# Nanobody substitutions against a SinR-like protein

An isoleucine, just after a proline in a helix of the SinR-like protein from Allomuricauda, offers a hydrophobic side chain at the site considered here. The binder is a nanobody of 118 residues.

Target sequence: MGSFLISYDLYVPIRNHQLLVEEIQRIGNCRQCLDSLWVVKSNETCGLIKERLTKHIDRDDKLLVVGLKPHWAVHNLSKDCTDWLSKKI

Starting nanobody: QVQLVESGGGLVQAGGSLRLSCAASGSTISDLANGWYRQAPGKERELVAAISSRRDTTYYADSVKGRFTISRDNAKNTVYLQMNSLKPEDTAVYYCAARNLRSNEEYWGQGTQVTVSS

Backbone model:
Amino acid sequence: MGSFLISYDLYVPIRNHQLLVEEIQRIGNCRQCLDSLWVVKSNETCGLIKERLTKHIDRDDKLLVVGLKPHWAVHNLSKDCTDWLSKKI
Amino acid sequence: QVQLVESGGGLVQAGGSLRLSCAASGSTISDLANGWYRQAPGKERELVAAISSRRDTTYYADSVKGRFTISRDNAKNTVYLQMNSLKPEDTAVYYCAARNLRSNEEYWGQGTQVTVSS
Repeated sequence: MGSFLISYDLYVPIRNHQLLVEEIQRIGNCRQCLDSLWVVKSNETCGLIKERLTKHIDRDDKLLVVGLKPHWAVHNLSKDCTDWLSKKI
Repeated sequence: QVQLVESGGGLVQAGGSLRLSCAASGSTISDLANGWYRQAPGKERELVAAISSRRDTTYYADSVKGRFTISRDNAKNTVYLQMNSLKPEDTAVYYCAARNLRSNEEYWGQGTQVTVSS
């Protein structure tokens, strides 16, 4: 079970964001910590996660998937996100 | 609670112009992804123009490119759709929509009728 950061920059977020969020939530236990940034637990690889998510975004949209170490620091994130990180990362 | 109120619709001759306004309350408009949709009788609702949160990146449907312009006035908490060179095919109910990317909530106005006579 790995931990992953998912970050994106969508060209038309009003149209695409809902579908992308739904797919991120299907990947595994996850939390949105910034407007376009999620942390997720998964047994999949970065490559497989990326392939799942790119089905729901436009060709020119940007997507980054990065594997995480359990070492983090935060400034001014929500308690909900910070508590989740403490428990899962 | 976020509320969106459209105005500026009406009847106009082909080749004319209208400016639609969408005033927001209950949230700062620059924190939302905003868009204008339209629905003509017997057709599916379509996204016409959109403007991203905070960065003002714009999108236009091919059918309106070069004729329509979306913009945001943060001081007035309002999104605009300037519609120029109007065609009878632009006749539809126009809806203002917004999405908060953190809550994933979507908000809609009641719609404003635009009718372009030939």

At the start, the binder's CDR1, CDR3 and framework all meet this residue, target Ile14. CDR2 lies along target Tyr11 and Val12, while CDR3 also reaches target His17, Gln18, Gln32 and Asp35. All structures and outcomes here are computed, and none has been confirmed by experiment. Each variant is compared with its parent sequence, the best design up to that point.

1. What happens when Y59R in CDR2 is combined with L101A in CDR3? The variant scores below the parent sequence. Binder Tyr59 had lain against target Tyr11 and Val12 and hydrogen-bonded to Arg15, while binder Leu101 had covered target Pro13 and His17. The variant cannot be placed reliably on the target. Lost packing is a plausible cause, but either substitution could be responsible.

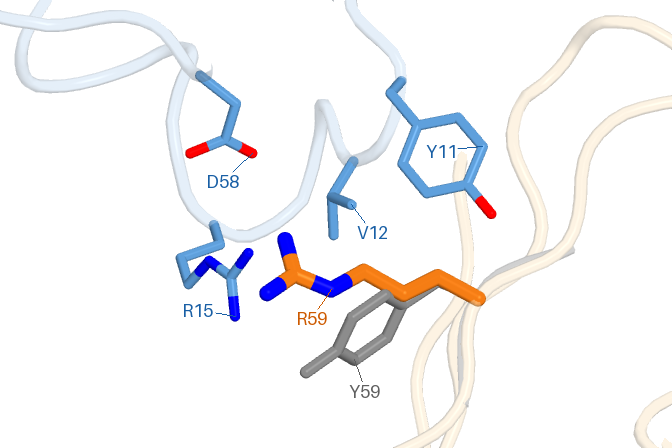
Y59R, laid onto the parent's pose, with the old side chain gray, the new one orange, and target Tyr11, Val12, Arg15 and Asp58 blue. Throughout, dashed lines are the polar contacts of just the one model drawn; a bond that most other predictions lack is treated as absent in the text.

2. How does R99Y in CDR3 fare? It is predicted to be deleterious. Binder Arg99 had rested on target Ile14 and hydrogen-bonded to both its backbone and target Gln18. Tyrosine may fail to replace those bonds in this setting, though the modelled complex is too uncertain to tell.

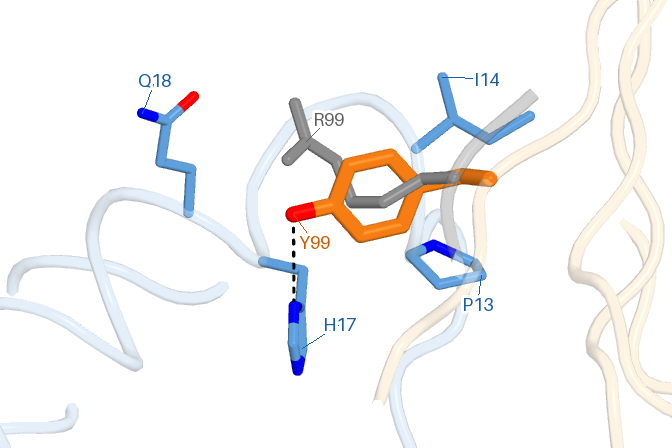
R99Y with target Pro13, Ile14, His17 and Gln18.

3. What is the effect of E106M in CDR3? It comes out ahead in the prediction and is kept. Binder Glu106 had no consistent partner, whereas methionine settles against target Ile14. A flexible nonpolar chain probably suits that isoleucine better than a carboxylate does. Binder Leu101 also gains contact with target Asp35, while binder Ser52 leaves target Pro13.

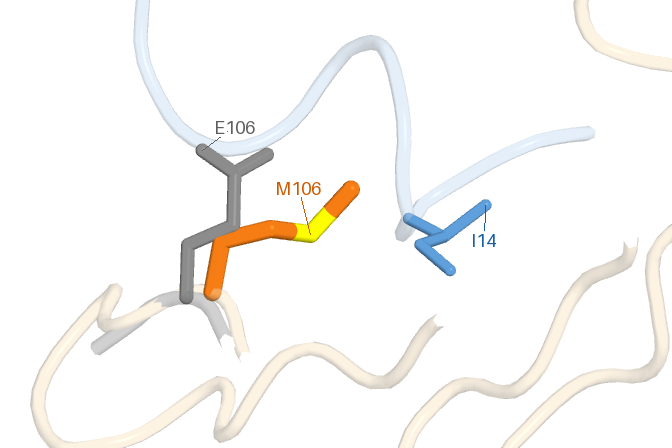
E106M with target Ile14.

4. What does R99Y do with binder Met106 present? It is now predicted to improve binding and joins the parent sequence. Arginine's bond to the target Ile14 backbone is lost, but the ring spreads across target Ile14, His17 and Gln18, with hydrogen bonds to His17 and the Gln18 backbone. Only Met106 distinguishes this from variant 2, so the methionine may support a pose in which the ring fits. A substitution's value can depend on its background.

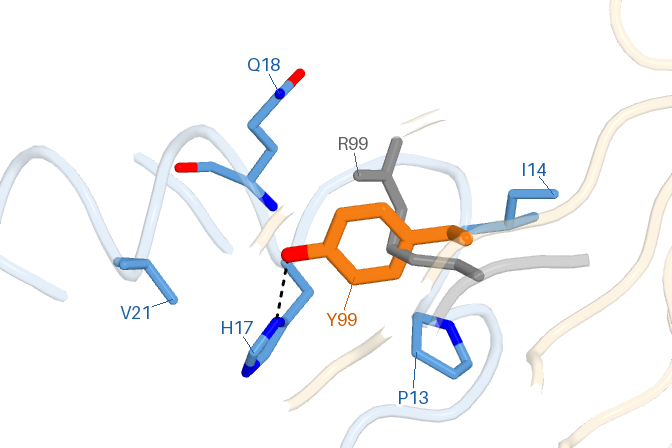
R99Y with target Pro13, Ile14, His17, Gln18 and Val21.

5. How do N34H in CDR1 and R102P in CDR3 perform together? The result is expected to be a weaker binder. Binder position 34 only grazes target Ile14 with either side chain. Proline stays against target Asp35 but lacks arginine's contact with target Leu34 and its bond to the Gln32 backbone, and binder Ala33 slips off target Ile14. Those losses may matter, as may proline's rigidity, but the substitutions cannot be separated.

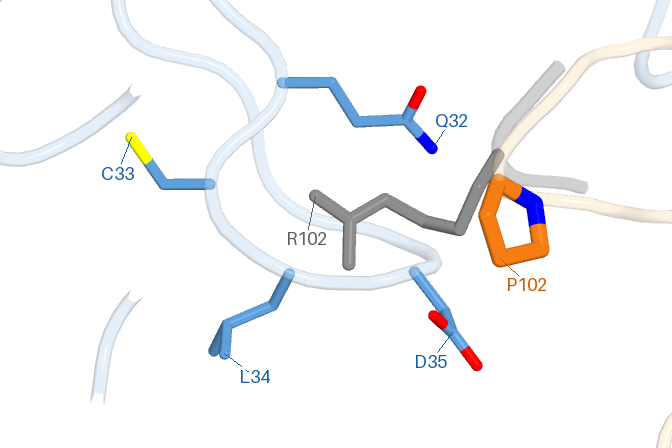
R102P with target Gln32, Cys33, Leu34 and Asp35.

6. What follows from A33Y in CDR1? It is predicted to be neutral, and the parent sequence stays. The alanine had touched target Ile14, and the tyrosine touches target Pro13 instead. The larger side chain seems merely to trade one nonpolar contact for another.

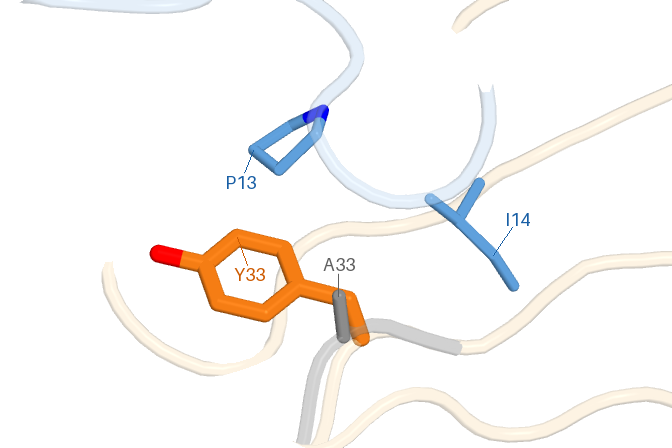
A33Y with target Pro13 and Ile14.

7. What about R54G in CDR2 with R102I in CDR3? This pair comes out behind in the prediction. Glycine removes the salt bridge from binder Arg54 to target Asp35, and the one from binder Arg55 to target Asp9 also disappears. Binder Ile102 meets target Asp35 but gives up Gln32 and Leu34. Poorer pairing with the target's acidic residues is a reasonable explanation, although neither substitution is tested alone.

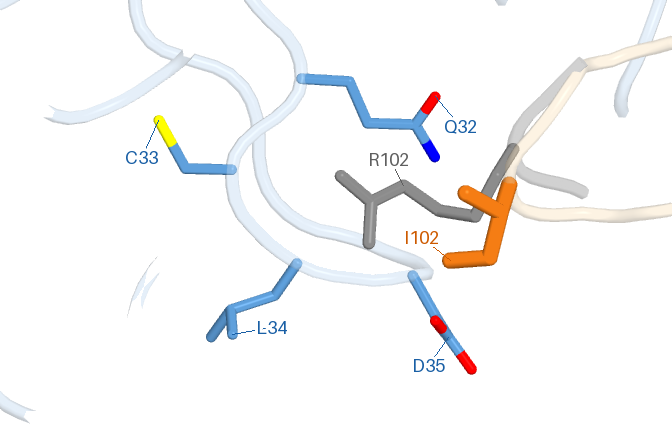
R102I with target Gln32, Cys33, Leu34 and Asp35.

8. How does the binder respond to Y59E with Y99M? It scores far below the parent sequence. Binder Glu59 holds on to target Val12 but loses Tyr11 and Arg15. Binder Met99 still covers target Ile14, His17 and Gln18, without tyrosine's hydrogen bonds. At one or both positions, a broad ring combined with a hydroxyl appears hard to replace.

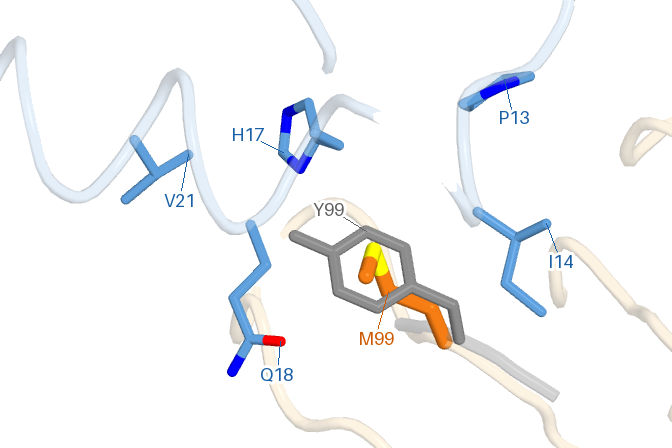
Y99M with target Pro13, Ile14, His17, Gln18 and Val21.

9. What comes of G35S in CDR1 with Y59Q in CDR2? The pair is predicted to impair binding severely. Binder Gly35 had sat at the edge of contact with target Ile14, and binder Tyr59 had spanned target Tyr11, Val12 and Arg15. No dependable binding arrangement emerges, so crowding by serine and loss of the ring both remain possible causes.

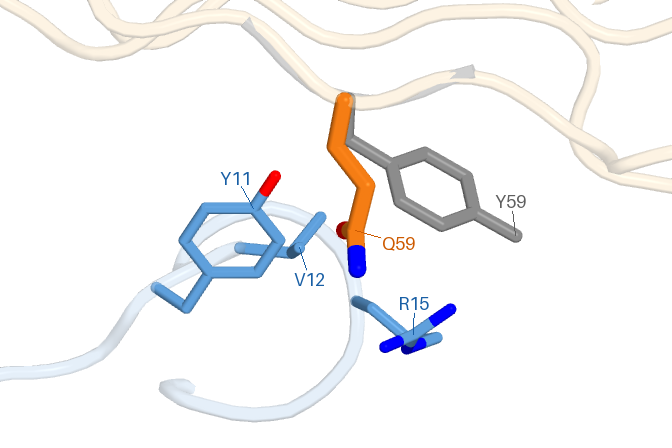
Y59Q, laid onto the parent's pose, with target Tyr11, Val12 and Arg15.

10. How does N104I in CDR3 compare? It is predicted to be beneficial and is carried forward. Binder Asn104 had touched target Gln18 and Val21, with a backbone hydrogen bond to Gln18. Isoleucine retains only Val21. The better match of two branched, nonpolar side chains may outweigh the lost bond.

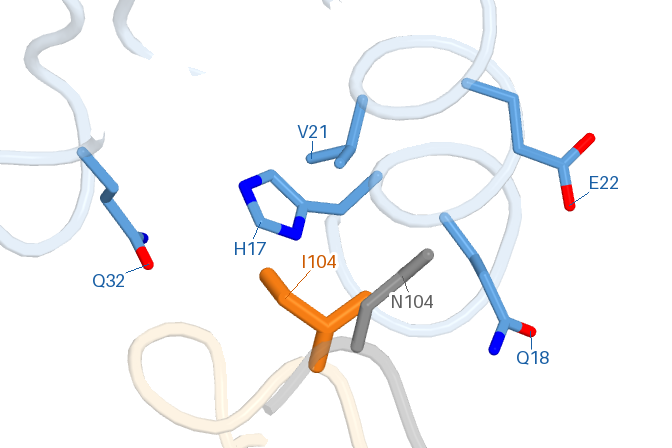
N104I with target His17, Gln18, Val21, Glu22 and Gln32.

11. What does Y99K do? The variant is expected to be a much weaker binder. Lysine touches target His17 and hydrogen-bonds to Gln18, but gives up the ring's packing against Ile14 and Gln18 and its bond to His17. Binder Ile104 also leaves target Val21. New contacts from binder Ala33 and Leu101 do not compensate, suggesting that a slender, charged chain fills this spot poorly.

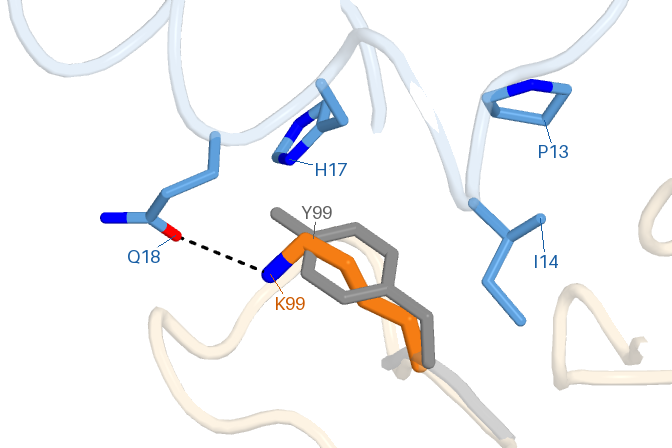
Y99K with target Pro13, Ile14, His17 and Gln18.

12. What happens with I104N and M106A, both in CDR3? The variant falls far behind in the prediction. The restored asparagine touches target Val21 and bonds to His17, but alanine no longer reaches target Ile14. Binder Thr58 also loses its backbone bond to target Tyr11. The drop exceeds the gain in variant 10, which suggests that shortening binder Met106 has its own cost.

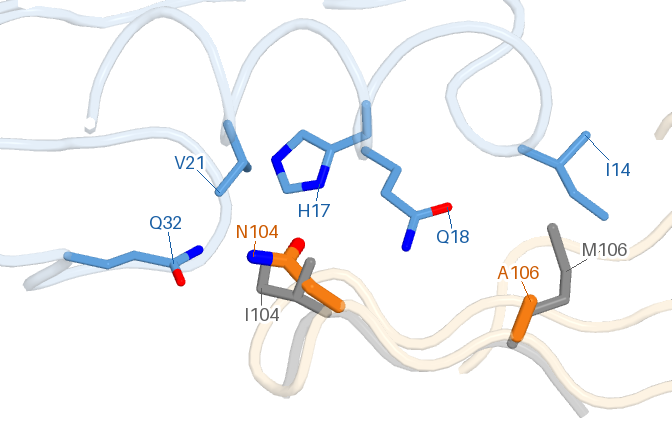
I104N and M106A with target Ile14, His17, Gln18, Val21 and Gln32.

13. How does Y99P fare? It is predicted to be strongly deleterious. The tyrosine had lain across target Ile14, His17 and Gln18, whereas the variant has no trustworthy placement. Proline lacks both the reach and the hydroxyl, and may also distort the base of CDR3.

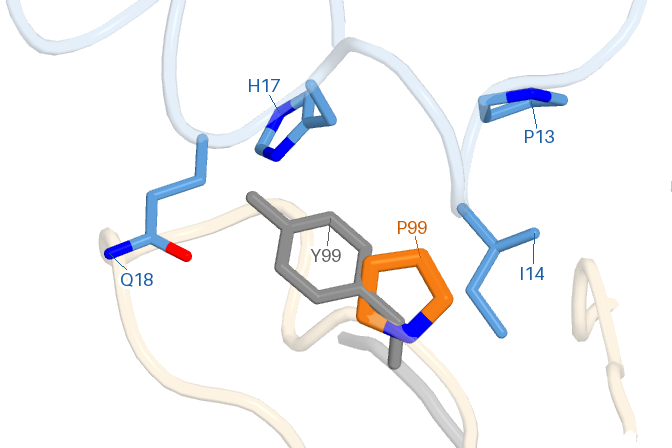
Y99P with target Pro13, Ile14, His17 and Gln18.

14. What results from A33D in CDR1 with R102A in CDR3? The variant scores above the parent sequence and replaces it. Binder Asp33 rests on target Pro13, which alanine had only brushed. Binder Ala102 gives up nearly all of arginine's contact along target Gln32 to Asp35, including hydrogen bonds to that backbone. Binder Leu101 gains target Asp35, while binder Thr58 and Tyr59 lose target Tyr11. These contacts do not readily explain the gain, but the arginine is dispensable in this combination.

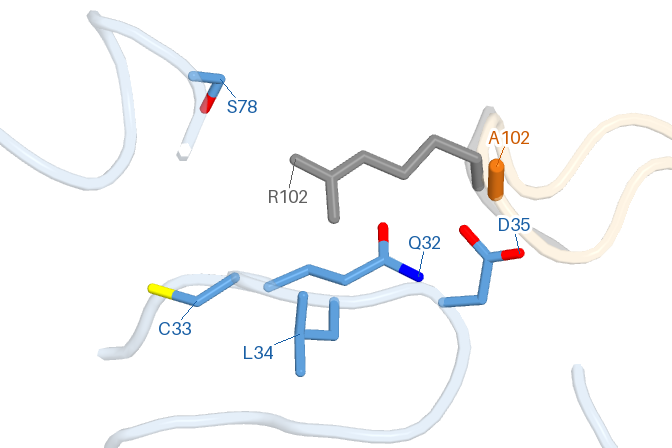
R102A with target Gln32, Cys33, Leu34, Asp35 and Ser78.

15. What is the effect of D33M with N34F, both in CDR1? Together they are predicted to impair binding. Methionine extends the contact from target Pro13 to Val12 and Ile14, and binder Thr58 regains its bond to target Tyr11. Phenylalanine, like asparagine, scarcely reaches target Ile14. The added contacts leave the decline unexplained.

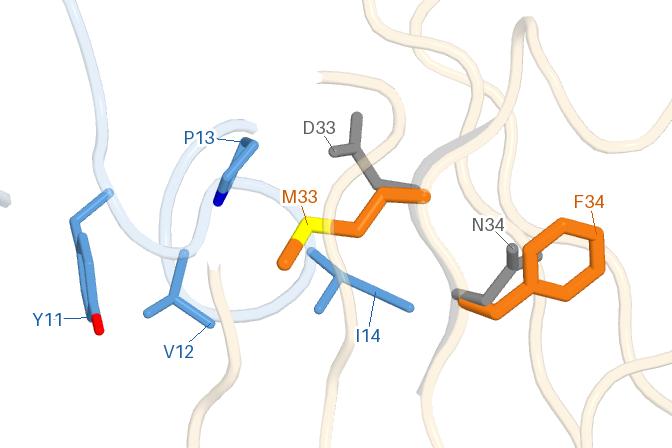
D33M and N34F with target Tyr11, Val12, Pro13 and Ile14.

16. How does G35K in CDR1 perform? It scores far below the parent sequence. Binder Gly35 had only skimmed target Ile14, and with lysine the modelled complex becomes unreliable. There is probably little room for a side chain here, which would also fit the serine in variant 9.

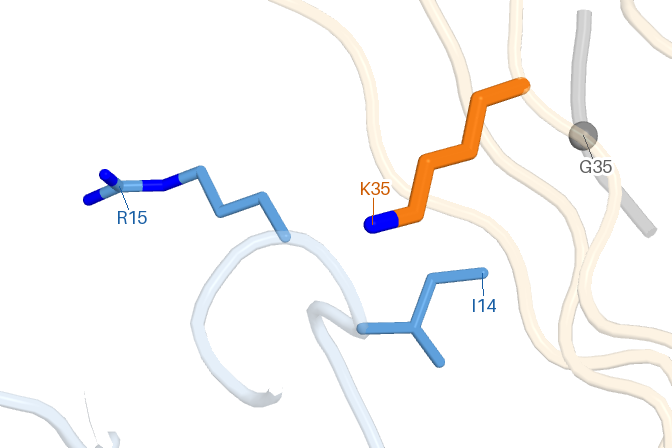
G35K with target Ile14 and Arg15.

17. What follows from L101P in CDR3? A much weaker binder is expected. Proline preserves the backbone hydrogen bond to target Gln32 but loses leucine's packing against target Pro13, His17 and Asp35. Binder Ile104 gains target Gln18 and loses a contact with target Trp38. The backbone bond seems insufficient without a side chain that fills this space, and proline may reshape the loop too.

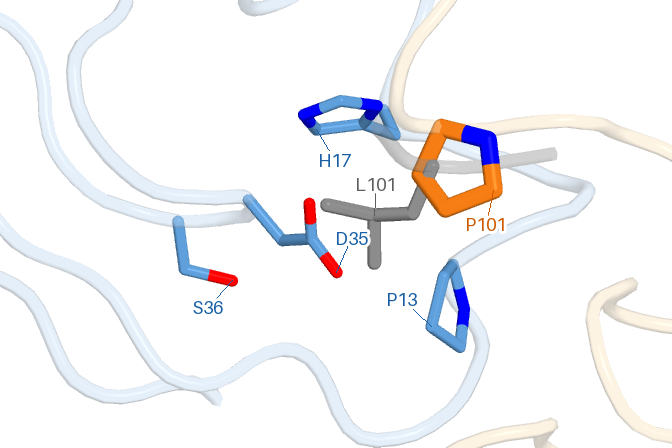
L101P with target Pro13, His17, Asp35 and Ser36.

18. What about T57N in CDR2 with L101I in CDR3? The pair comes out ahead in the prediction, and both are kept. Binder Asn57 stays against target Tyr11 and adds a hydrogen bond to its backbone. Binder Ile101 preserves leucine's contacts, while binder Tyr59 loses its hydrogen bond to target Arg15. The new bond or a subtly better isoleucine fit could account for the gain.

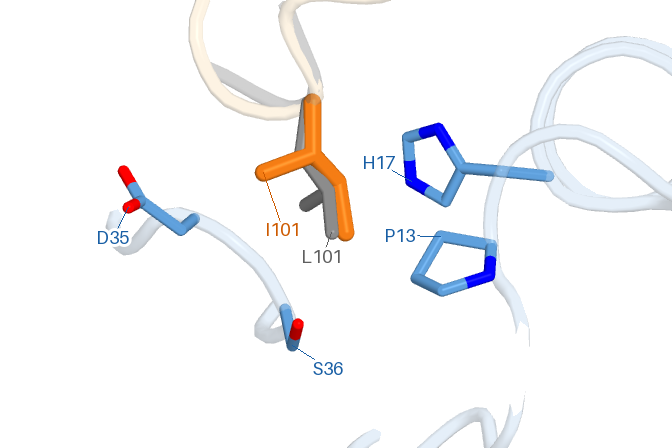
L101I with target Pro13, His17, Asp35 and Ser36.

Variant 18 is the best design overall and scores far above the starting nanobody in the prediction. It carries A33D, T57N, R99Y, L101I, R102A, N104I and E106M.

Final sequence: QVQLVESGGGLVQAGGSLRLSCAASGSTISDLDNGWYRQAPGKERELVAAISSRRDNTYYADSVKGRFTISRDNAKNTVYLQMNSLKPEDTAVYYCAAYNIASIEMYWGQGTQVTVSS

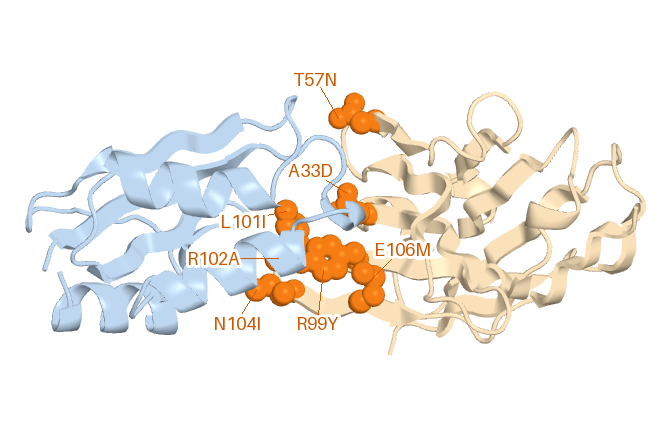
The whole final complex, with the target pale blue, the binder pale orange, and side chains that differ from the start as orange spheres.

Against this target, the predictions favor a CDR3 that covers the helix with aromatic and nonpolar side chains. Binder Met106 meets target Ile14, and in its presence binder Tyr99 spans target Ile14, His17 and Gln18 while bonding to His17. Leucine or isoleucine at binder position 101 fills the space by target Pro13, His17 and Asp35, and binder Ile104 suits target Val21 and Trp38.

In CDR2, the favored design keeps binder Tyr59 against target Val12 and Arg15, pairs binder Arg55 with target Asp9, and bonds binder Asn57 to the target Tyr11 backbone. Support for these is less direct, since none is tested alone. Likewise, binder Asp33 and Ala102 are favored only as a pair.

The predictions argue against proline at binder positions 99 and 101 and lysine at 35 and 99. From paired substitutions, they also discourage replacing binder Tyr59 or Arg54 and shortening Met106. Added bulk at binder positions 33 and 34 brings no predicted benefit, even when it touches more of the target.